An antibody Fv against a halobacterial DCC protein

The target was the putative thiol-disulfide oxidoreductase DCC from Halobacteria, possibly a single domain of the full protein. The site comprised a short helical stretch, the neighbouring strands and loops, and the amino terminus.

Target sequence: MAPTLVYDDDCGFCTRAAEFVARHGSVEIVGFAELSPSLRDRLPPDYRECAHLVTEEAVYSCGESIERALAETALVPAALFGVFRALPGYPSLREWGYRRIAENRGTIGRLLP

Starting antibody Fv: VH: QVQLVQSGAEVKKPGASVKVSCKASGYTFTDSYMHWVRQAPGQGLEWMGYINPNSGETKYNEKFKGKATMTSDTSASTAYMELSSLRSDDTAVYYCARHYKGSNGFDYWGQGTTVTVSS VL: DIVMTQSPSTLSASVGDRVTITCKASQSILKSLAWYQQKPGKAPKLLISDASSLQSGVPSRFSGSGSGTEFTLTISSLQPDDFATYFCQQDGRVPLTFGQGTKLEIK

Backbone model:
């Protein structure tokens, strides 16, 4: 079952990152402008603040959405993230890192090919 | 007892405009999206767009941008769709349909408004 | 745009038959699929939401299944009232799209 990664389609870096995930895993991608009312209703009210990964059973947001999307790619063993999530402090570090990248995504986007 | 009652059939000439109404009753009008769907004679269903009466937000199928304008009047619990610059291939039945939040189906539909465009 | 492909386009069956209509999405839509029944001259009627959730007032002989890209509508024992056209519809992304329809006819 392919989950859906919801991302900011007004952000060049975010778009390229989402496309990378889709190329390397069984993940569908949907930009904010493509959201249907039903899909949007599953997201938190402030959904535009970060990316989201939507599965049949759950919605993951921000750093966790990216981690779980990467777990769907052939590049990273999914079990490795399970180990990381069990470590004290890892979830906080993941979200801090996500926030740093999100706050600088314009600059990062210009530096990437 | 949710009910959507649409305005009556219209016959128009090419180039004219038409405004179809959809009056809702039996629920809180601003708690649901209102979608518009067309069905040309002998054809399938085609989604045109929606309005969220609570905020006024609209989303259009790109195919109908510039052709359709969706509005609502919350005091009258009524949604409207205006079609401009009518052509003969705009001949169809036009439905309004309620989309209740928290589901992915249109649970109540209007009876349909037949718009016929002929010279 | 997500293309919804129904099969078959026309299905002939007898009262009492078990029938299955298939709907394929060109991209994964998780469970964001609805099934509608339409009789001539009437508006569509919602049968199934969220791929498998039966709407209130719809007979239990109707059932839906599937997720991702492949979905089915099943009528376990066909009744005279069931001869109609059936549409699937995705709500996974805009524009919302319908299948081309399946006309269920009496044999």
């Amino acid at each position: 079952m392919a989950p859906t990664l919801v991302y900011d389609d007004d952000c060049g870096f975010c778009t390229r990152a989402a496309e990378f995930v889709a190329r390397h895993g069984s993940v569908e991608i949907v930009g904010f402008a493509e959201l249907s009312p039903s899909l949007r209703d599953r997201l938190p009210p402030d959904y535009r603040e970060c990316a989201h990964l939507v599965t049949e059973e759950a919605v993951y947001s921000c750093g966790e959405s990216i981690e779980r999307a990467l777990a769907e790619t052939a590049l990273v063993p999914a079990a490795l993230f399970g180990v990381f999530r069990a470590l004290p402090g890892y979830p906080s570090l993941r979200e801090w890192g996500y926030r740093r990248i999100a706050e600088n995504r314009g600059t990062i986007g210009r530096l990437l090919p | 007892q949710v009910q959507l009652v649409q305005s009556g059939a219209e016959v128009k000439k090419p180039g004219a405009s038409v405004k179809v109404s959809c009056k809702a009753s039996g629920y809180t009008f601003t708690d649901s999206y209102m979608h518009w769907v067309r069905q040309a004679p002998g054809q399938g269903l085609e989604w045109m767009g929606y309005i969220n009466p609570n905020s006024g937000e609209t989303k259009y199928n790109e195919k109908f941008k510039g052709k359709a304008t969706m509005t609502s009047d919350t005091s009258a619990s009524t949604a409207y769709m205006e079609l401009s610059s009518l052509r003969s291939d705009d001949t169809a039945v036009y439905y309004c349909a309620r989309h209740y939040k928290g589901s992915n189906g249109f649970d109540y539909w209007g009876q349909g408004t037949t718009v016929t465009v002929s010279s | 745009d997500i293309v919804m492909t129904q099969s078959p386009s026309t299905l002939s069956a007898s009262v009492g038959d078990r029938v299955t209509i298939t709907c394929k999405a060109s991209q994964s839509i998780l469970k964001s699929l609805a099934w509608y029944q339409q009789k001539p001259g009437k508006a569509p009627k919602l049968l199934i939401s969220d791929a498998s959730s039966l709407q209130s007032g719809v007979p239990s002989r109707f059932s839906g299944s599937g997720s991702g890209t492949e979905f089915t509508l099943t009528i376990s024992s066909l009744q005279p009232d069931d001869f109609a056209t059936y549409f699937c519809q995705q709500d996974g992304r805009v524009p919302l799209t319908f299948g081309q329809g399946t006309k269920l006819e009496i044999k």

Residues are numbered sequentially along each chain shown, with no antibody numbering scheme. Every structure and binding outcome described here came from computational prediction, and none was measured. Each candidate was made from the incumbent, the best design up to that point.

Candidate 1. The edit was light-chain leucine 30 to tryptophan, in CDR-L1, where the leucine had rested against target Met1, Val54 and Thr55. Predicted binding went down sharply, and the starting design remained the incumbent. The variant could not be placed on the target with confidence, so it offered no contacts to interpret. The indole was probably too large for a space that suited leucine.

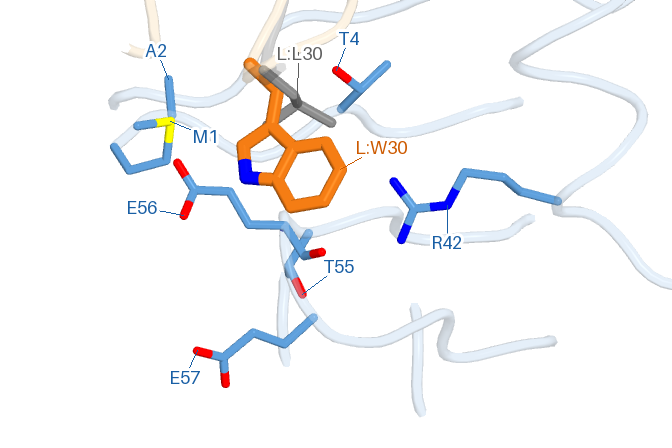
Light-chain leucine 30 to tryptophan is laid onto the earlier pose, with the old side chain gray, the new one orange, and target residues including Met1, Thr55 and Glu56 blue. The close-ups each come from a single predicted structure, whose polar contacts are dashed; a bond that most other predictions lack is treated as absent in the text.

Candidate 2. The edit was heavy-chain serine 103 to threonine, in CDR-H3, whose backbone had hydrogen-bonded to target Ser38. Computationally, this binder compared favorably with the incumbent and replaced it. Thr103 kept the backbone bond, and light-chain Val94 gained contact with target Ser36. The branched side chain may have steadied the loop, although its own contacts did not explain the gain.

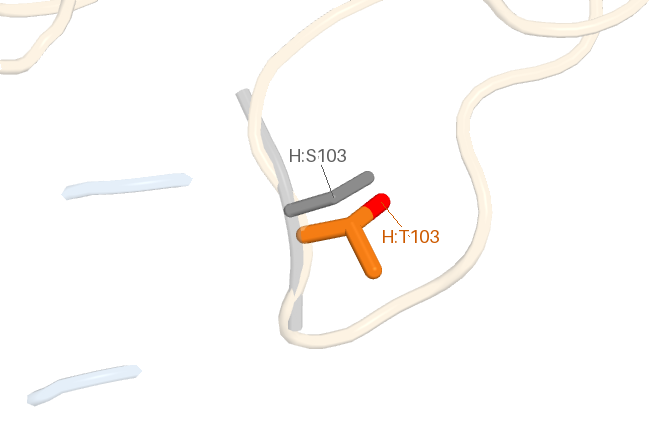
Heavy-chain serine 103 to threonine is shown, with no target residue near enough to draw.

Candidate 3. This combined heavy-chain lysine 101 to arginine and asparagine 104 to aspartate with light-chain arginine 93 to alanine. In CDR-H3, Lys101 had leaned on target Asp41 and Asn104 had grazed target Ser38. In CDR-L3, Arg93 had formed a salt bridge with target Glu34 and a hydrogen bond to the backbone of target Ile29. The prediction was that this binder might well bind far less avidly, and it was set aside. Asp104 gained a hydrogen bond to target Ser38, but Arg101 and Ala93 hardly reached the target. Losing the positive charge beside target Glu34 was a plausible cause, though no edit was isolated.

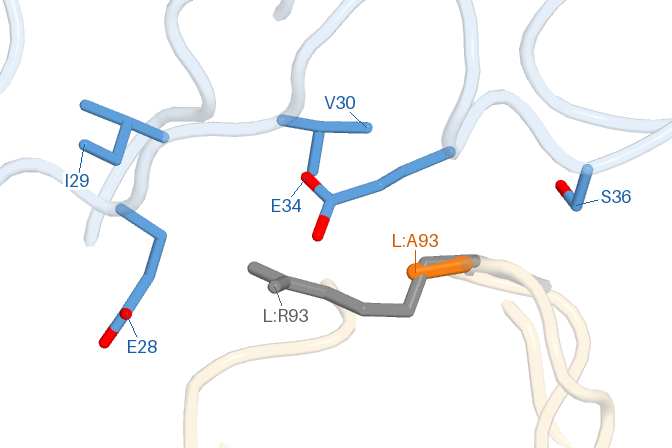
Light-chain arginine 93 to alanine is shown with target Ile29, Val30, Glu34 and Ser36.

Candidate 4. The edits were heavy-chain tyrosine 33 to leucine, light-chain leucine 30 to glycine and light-chain aspartate 91 to tyrosine. Tyr33, in CDR-H1, had contacted target Pro37 and hydrogen-bonded to target Arg40 and Asp41. Leu30 had covered target Met1, Val54 and Thr55, while Asp91, in CDR-L3, had hydrogen-bonded to target Ser36 and Ser38. This variant's modelled binding was far weaker than that of the incumbent, which stayed. No reliable complex emerged. Packing and hydrogen bonding were probably disturbed together, and the blame could not be divided.

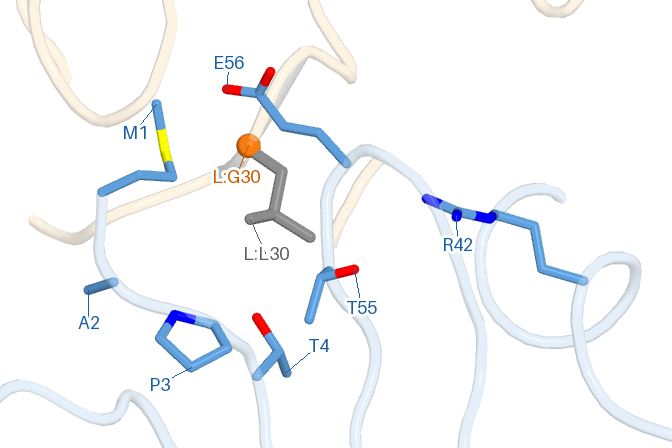
Light-chain leucine 30 to glycine is laid onto the earlier pose near target Met1, Thr55 and Glu56.

Candidate 5. This joined heavy-chain tyrosine 33 to glutamate and glutamate 57 to tyrosine with light-chain arginine 93 to lysine. Tyr33 had engaged target Pro37, Arg40 and Asp41, and Glu57, in CDR-H2, had paired with target Arg40. Arg93 had held target Glu34 and the Ile29 backbone. Computed binding came out stronger than for the incumbent, and all three edits were carried forward. Glu33 now made the salt bridge to target Arg40, Tyr57 had no lasting contact, and Lys93 preserved the bridge to target Glu34. Heavy-chain His99 shifted its hydrogen bond from target Ser38 to Asp41. Position 33 may have been a better place for the acid facing target Arg40, but the gain belonged to the set.

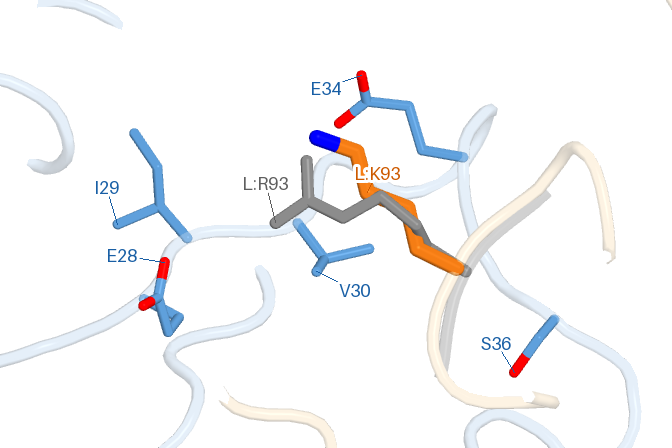
Light-chain arginine 93 to lysine is shown with target Ile29, Val30 and Glu34.

Candidate 6. The edit was light-chain serine 28 to threonine, in CDR-L1. The serine had hydrogen-bonded to the backbone of target Ala2 and, through its own backbone, to target Glu28. Predicted binding went down, so serine stayed. Thr28 touched both residues but made neither bond, and light-chain Leu30 lost contact with target Met1. Branching close to the backbone may have nudged the loop out of position.

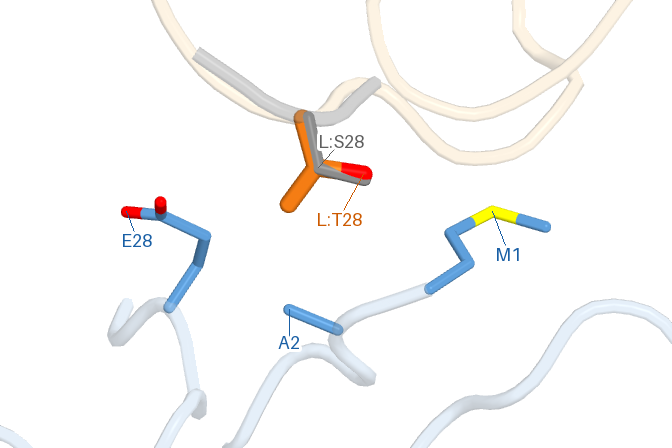
Light-chain serine 28 to threonine is shown with target Met1, Ala2 and Glu28.

Candidate 7. The edit was light-chain leucine 30 to glutamate, at the contact with target Met1, Val54 and Thr55. In the computation, this binder compared very unfavorably with the incumbent and was dropped. Its placement on the target was uncertain. A carboxylate would be costly to bury against this patch, and nearby target Glu56 may also have repelled it.

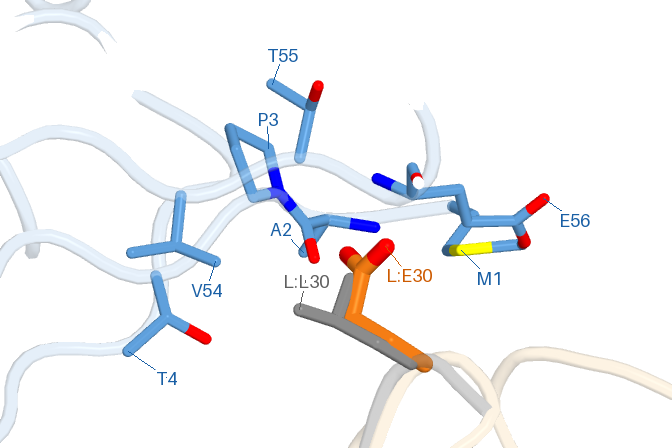
Light-chain leucine 30 to glutamate is laid onto the earlier pose near target Met1, Val54, Thr55 and Glu56.

Candidate 8. The edits were heavy-chain glutamate 33 to phenylalanine, heavy-chain asparagine 104 to glutamine and light-chain leucine 30 to arginine. Glu33 had paired with target Arg40, Asn104 had brushed target Ser38, and Leu30 had lain against target Met1, Val54 and Thr55. By prediction, the binder might well bind much less avidly, and the incumbent stood. No dependable binding arrangement was found. Removing a salt bridge and putting a charge into a packing position could each have contributed.

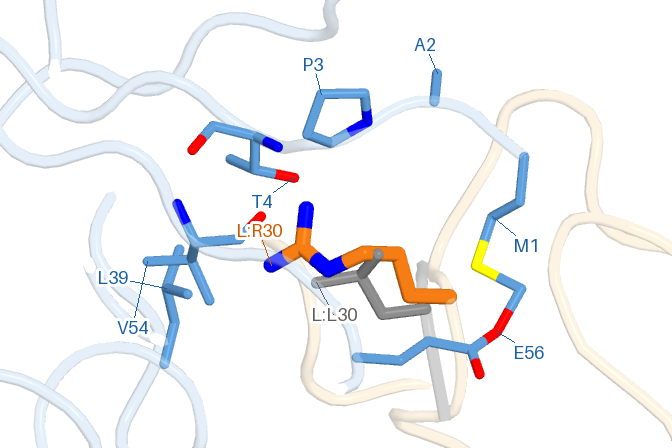
Light-chain leucine 30 to arginine is laid onto the earlier pose near target Met1, Leu39, Val54 and Glu56.

Candidate 9. The edit was light-chain leucine 96 to valine, in CDR-L3, where the leucine had touched target Pro37. The valine variant's computed binding was weaker than the incumbent's, and leucine was retained. Val96 made no consistent contact, although light-chain Asp91 gained a backbone bond to target Ser38 and light-chain Val94 met target Ser36. Valine was probably too short to reach the proline ring.

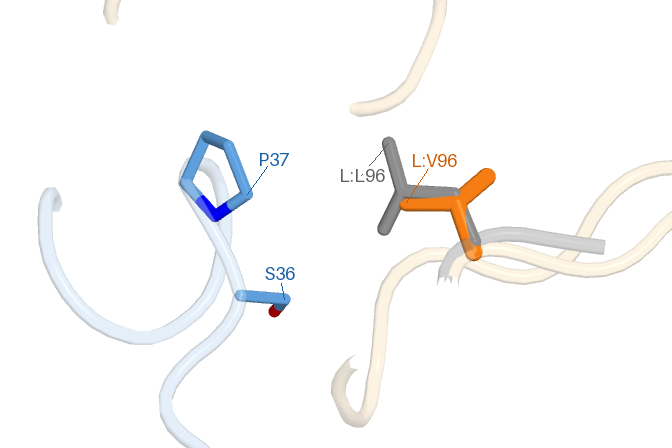
Light-chain leucine 96 to valine is shown with target Ser36 and Pro37.

Candidate 10. This combined heavy-chain tyrosine 50 to threonine with light-chain serine 32 to tyrosine and aspartate 91 to histidine. Tyr50, in CDR-H2, had lain against target Pro37 and hydrogen-bonded to target Arg40. Ser32, in CDR-L1, had bonded to target Ser38, and Asp91 to target Ser36 and Ser38. Predicted binding came out far weaker, and none of the edits was kept. The model gave no trustworthy complex. Two new rings may have crowded target Ser38 while target Pro37 lost some cover, but these effects were not separated.

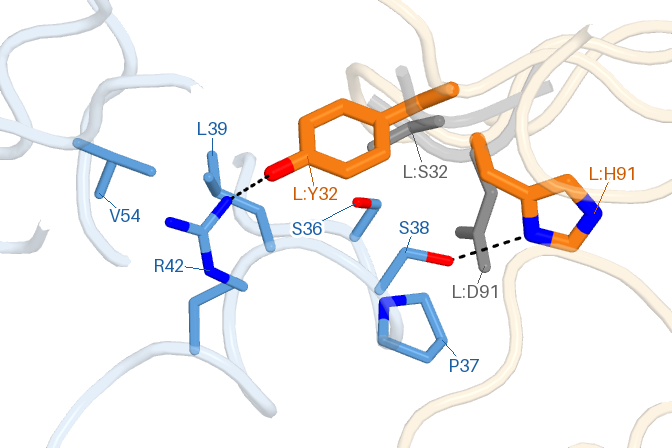
Light-chain aspartate 91 to histidine and serine 32 to tyrosine are shown with target Ser36, Pro37, Ser38 and Leu39.

Candidate 11. The edit was light-chain serine 28 to tryptophan, replacing the residue bonded to target Ala2 and Glu28. Modelled binding stayed about where it was, and the incumbent was unchanged. Trp28 lost the bond to target Ala2, kept its backbone bond to target Glu28, and spread over both residues and target Met1. Light-chain Leu30 exchanged contact with target Met1 for Glu56. The position apparently had room for bulk, with new packing perhaps offsetting the lost bond.

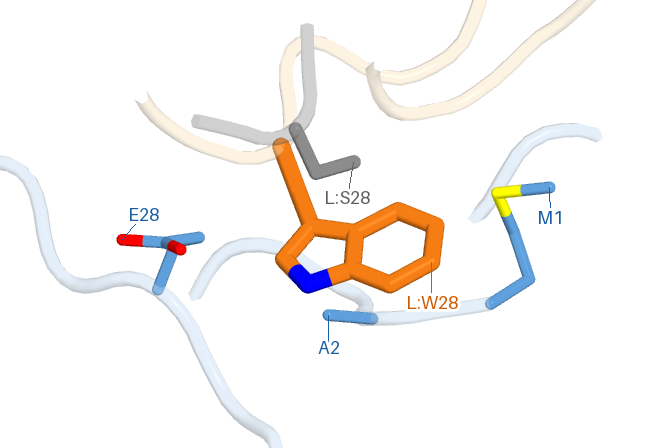
Light-chain serine 28 to tryptophan is shown with target Met1, Ala2 and Glu28.

Candidate 12. The edit was heavy-chain lysine 101 to histidine, where the lysine had leaned on target Asp41. Computationally, this binder bound comparably to the incumbent, which kept its place. His101 maintained the contact and added a hydrogen bond to target Asp41. That bond may have done little more than replace one with water.

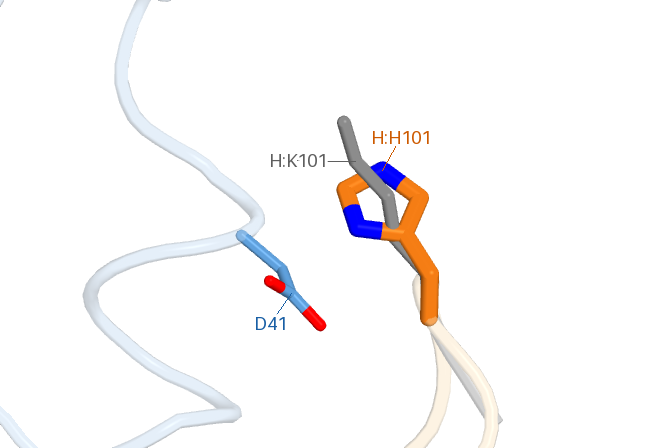
Heavy-chain lysine 101 to histidine is shown with target Asp41.

Candidate 13. The edit was heavy-chain histidine 99 to glutamine, in CDR-H3. The histidine had contacted target Pro37 and hydrogen-bonded to target Asp41. The model suggested that the binder might well bind much as before, and histidine stayed. Gln99 only skimmed target Pro37 and Ser38. Heavy-chain Glu33 gained contact with the proline as light-chain Leu96 lost it, and light-chain Asp91 rearranged its bonding to target Ser38. Neighbours may have compensated, but the contacts did not clearly explain the tolerance.

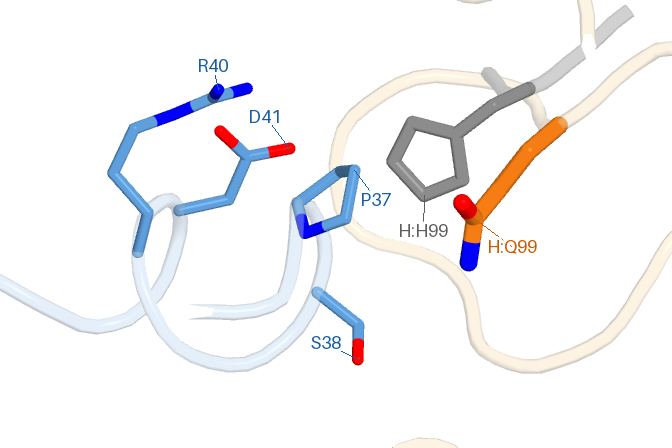
Heavy-chain histidine 99 to glutamine is shown with target Pro37, Ser38, Arg40 and Asp41.

Candidate 14. The edits were heavy-chain asparagine 104 to leucine, light-chain serine 28 to valine and light-chain leucine 30 to valine. Asn104 had grazed target Ser38, Ser28 had bonded to target Ala2 and Glu28, and Leu30 had covered target Met1, Val54 and Thr55. This variant's predicted binding was far weaker than the incumbent's, and it was discarded. It could not be positioned reliably. Valine at 28 branched like the earlier threonine, and valine at 30 lacked leucine's reach, so either might have unsettled CDR-L1. The heavy-chain edit could also have played a part.

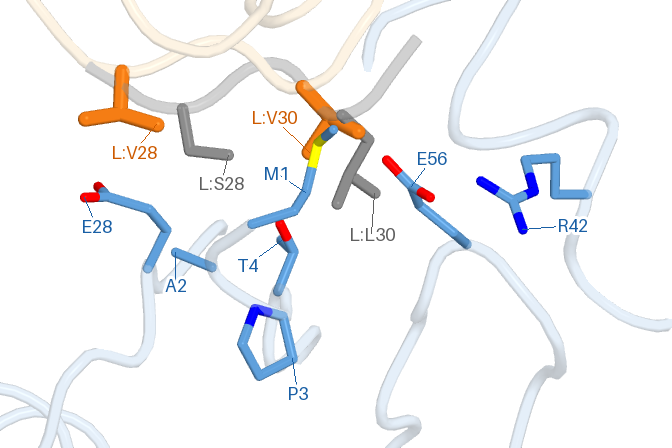
Light-chain leucine 30 to valine and serine 28 to valine are shown with target Met1, Ala2, Glu28 and Glu56.

Candidate 15. The edit was light-chain serine 32 to methionine, where the serine had hydrogen-bonded to target Ser38. Computed binding came out stronger, and this candidate became the incumbent. Met32 reached target Leu39. Heavy-chain Tyr50 and His99 lost their hydrogen bonds to target Arg40 and Asp41 respectively, and light-chain Lys31 left target Glu56. Covering the leucine with a flexible, nonpolar side chain probably outweighed those losses.

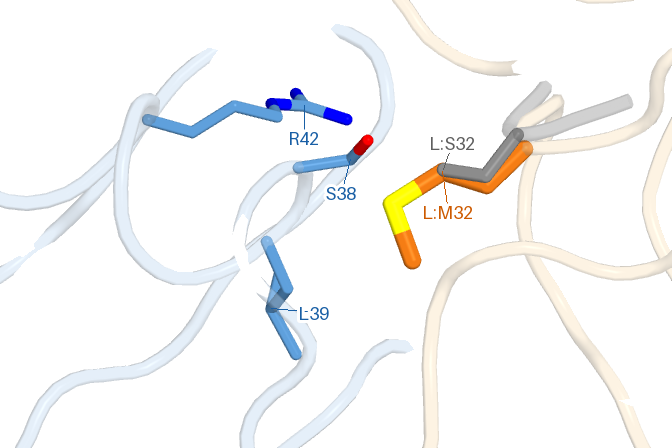
Light-chain serine 32 to methionine is shown with target Ser38, Leu39 and Arg42.

Candidate 16. The edit was light-chain glycine 92 to leucine, in CDR-L3, where the glycine had made a backbone hydrogen bond to target Ser36. Predicted binding went up, and the edit was carried forward. Leu92 held target Ser36 through its backbone while its side chain settled against target Val30 and Leu39. Light-chain Lys31 also regained target Glu56. The leucine seemed to fill vacant hydrophobic space without disturbing the backbone pairing.

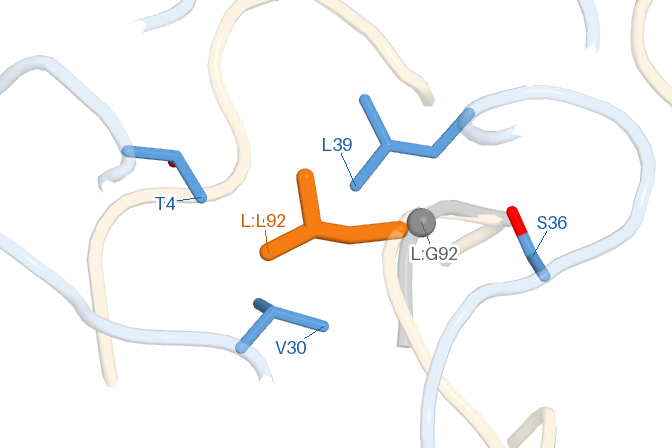
Light-chain glycine 92 to leucine is shown with target Thr4, Val30, Ser36 and Leu39.

Candidate 17. This combined heavy-chain tyrosine 50 to proline with light-chain leucine 30 to asparagine and valine 94 to glycine. Tyr50 had touched target Pro37, and Leu30 target Met1, Val54 and Thr55. Val94, in CDR-L3, had lain against target Glu34 and paired with its backbone. Computationally, the binder compared unfavorably with the incumbent and was not kept. Pro50 lost steady contact, and Gly94 retained only the backbone bond. Asn30 touched target Met1 and bonded to the backbone of target Ala2, but left target Val54 and Thr55. Reduced packing across the three positions probably cost more than the new polar contacts returned.

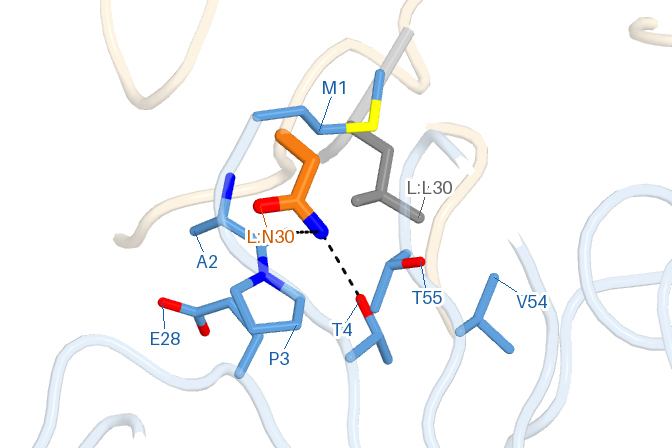
Light-chain leucine 30 to asparagine is shown with target Met1, Ala2, Val54 and Thr55.

Candidate 18. The edit was light-chain leucine 92 to isoleucine, where the leucine had contacted target Val30 and Leu39 and bonded to target Ser36. As modelled, the binder might well bind about as before, so leucine stayed. Ile92 kept the backbone bonding and the contact with target Leu39, exchanging target Val30 for Thr4. Either aliphatic shape apparently served.

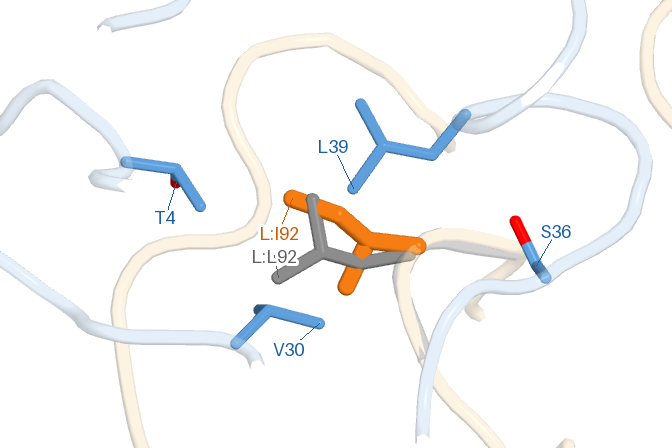
Light-chain leucine 92 to isoleucine is shown with target Thr4, Val30, Ser36 and Leu39.

The best design overall was candidate 16, which had a confidently modelled interface and far better predicted binding than the start. It carried Glu33, Tyr57 and Thr103 as heavy-chain edits, and Met32, Leu92 and Lys93 as light-chain edits.

Final design: VH: QVQLVQSGAEVKKPGASVKVSCKASGYTFTDSEMHWVRQAPGQGLEWMGYINPNSGYTKYNEKFKGKATMTSDTSASTAYMELSSLRSDDTAVYYCARHYKGTNGFDYWGQGTTVTVSS VL: DIVMTQSPSTLSASVGDRVTITCKASQSILKMLAWYQQKPGKAPKLLISDASSLQSGVPSRFSGSGSGTEFTLTISSLQPDDFATYFCQQDLKVPLTFGQGTKLEIK

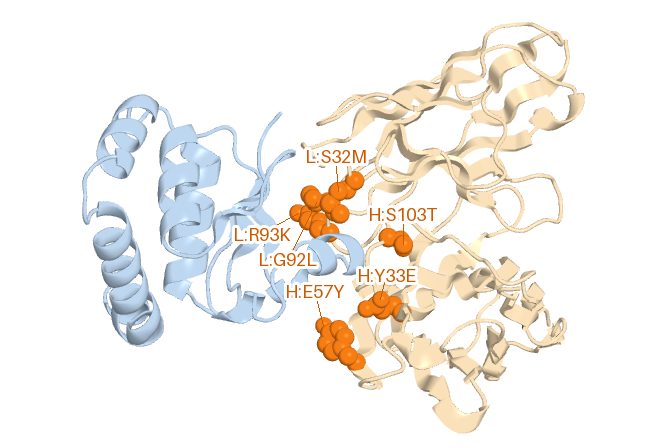
The whole final complex is shown with the target pale blue, the binder pale orange, and side chains that differ from the start as orange spheres.

The predictions favored nonpolar light-chain packing: leucine at 30 against target Met1, Val54 and Thr55, methionine at 32 against target Leu39, and leucine or isoleucine at 92 beside that same residue. Target Pro37 was covered by heavy-chain Glu33, His35, Tyr50 and His99. Light-chain Asp91, Leu92 and Val94 used their backbones to hold target Ser36 and Glu34, while light-chain Asp91 and heavy-chain Thr103 bonded to target Ser38.

The favored design also met target Arg40 and Arg42 with acids, heavy-chain Glu33 and light-chain Asp50. It kept a long basic side chain at light-chain 93 near target Glu34, although the final model showed packing there without a salt bridge. Heavy-chain Gln99, heavy-chain His101 and light-chain Trp28 were tolerated without benefit. The predictions argued against threonine at light-chain 28, against shortening light-chain Leu96, and most consistently against replacing light-chain Leu30. Rings at light-chain 91 also warranted caution, though they were tried only alongside other edits.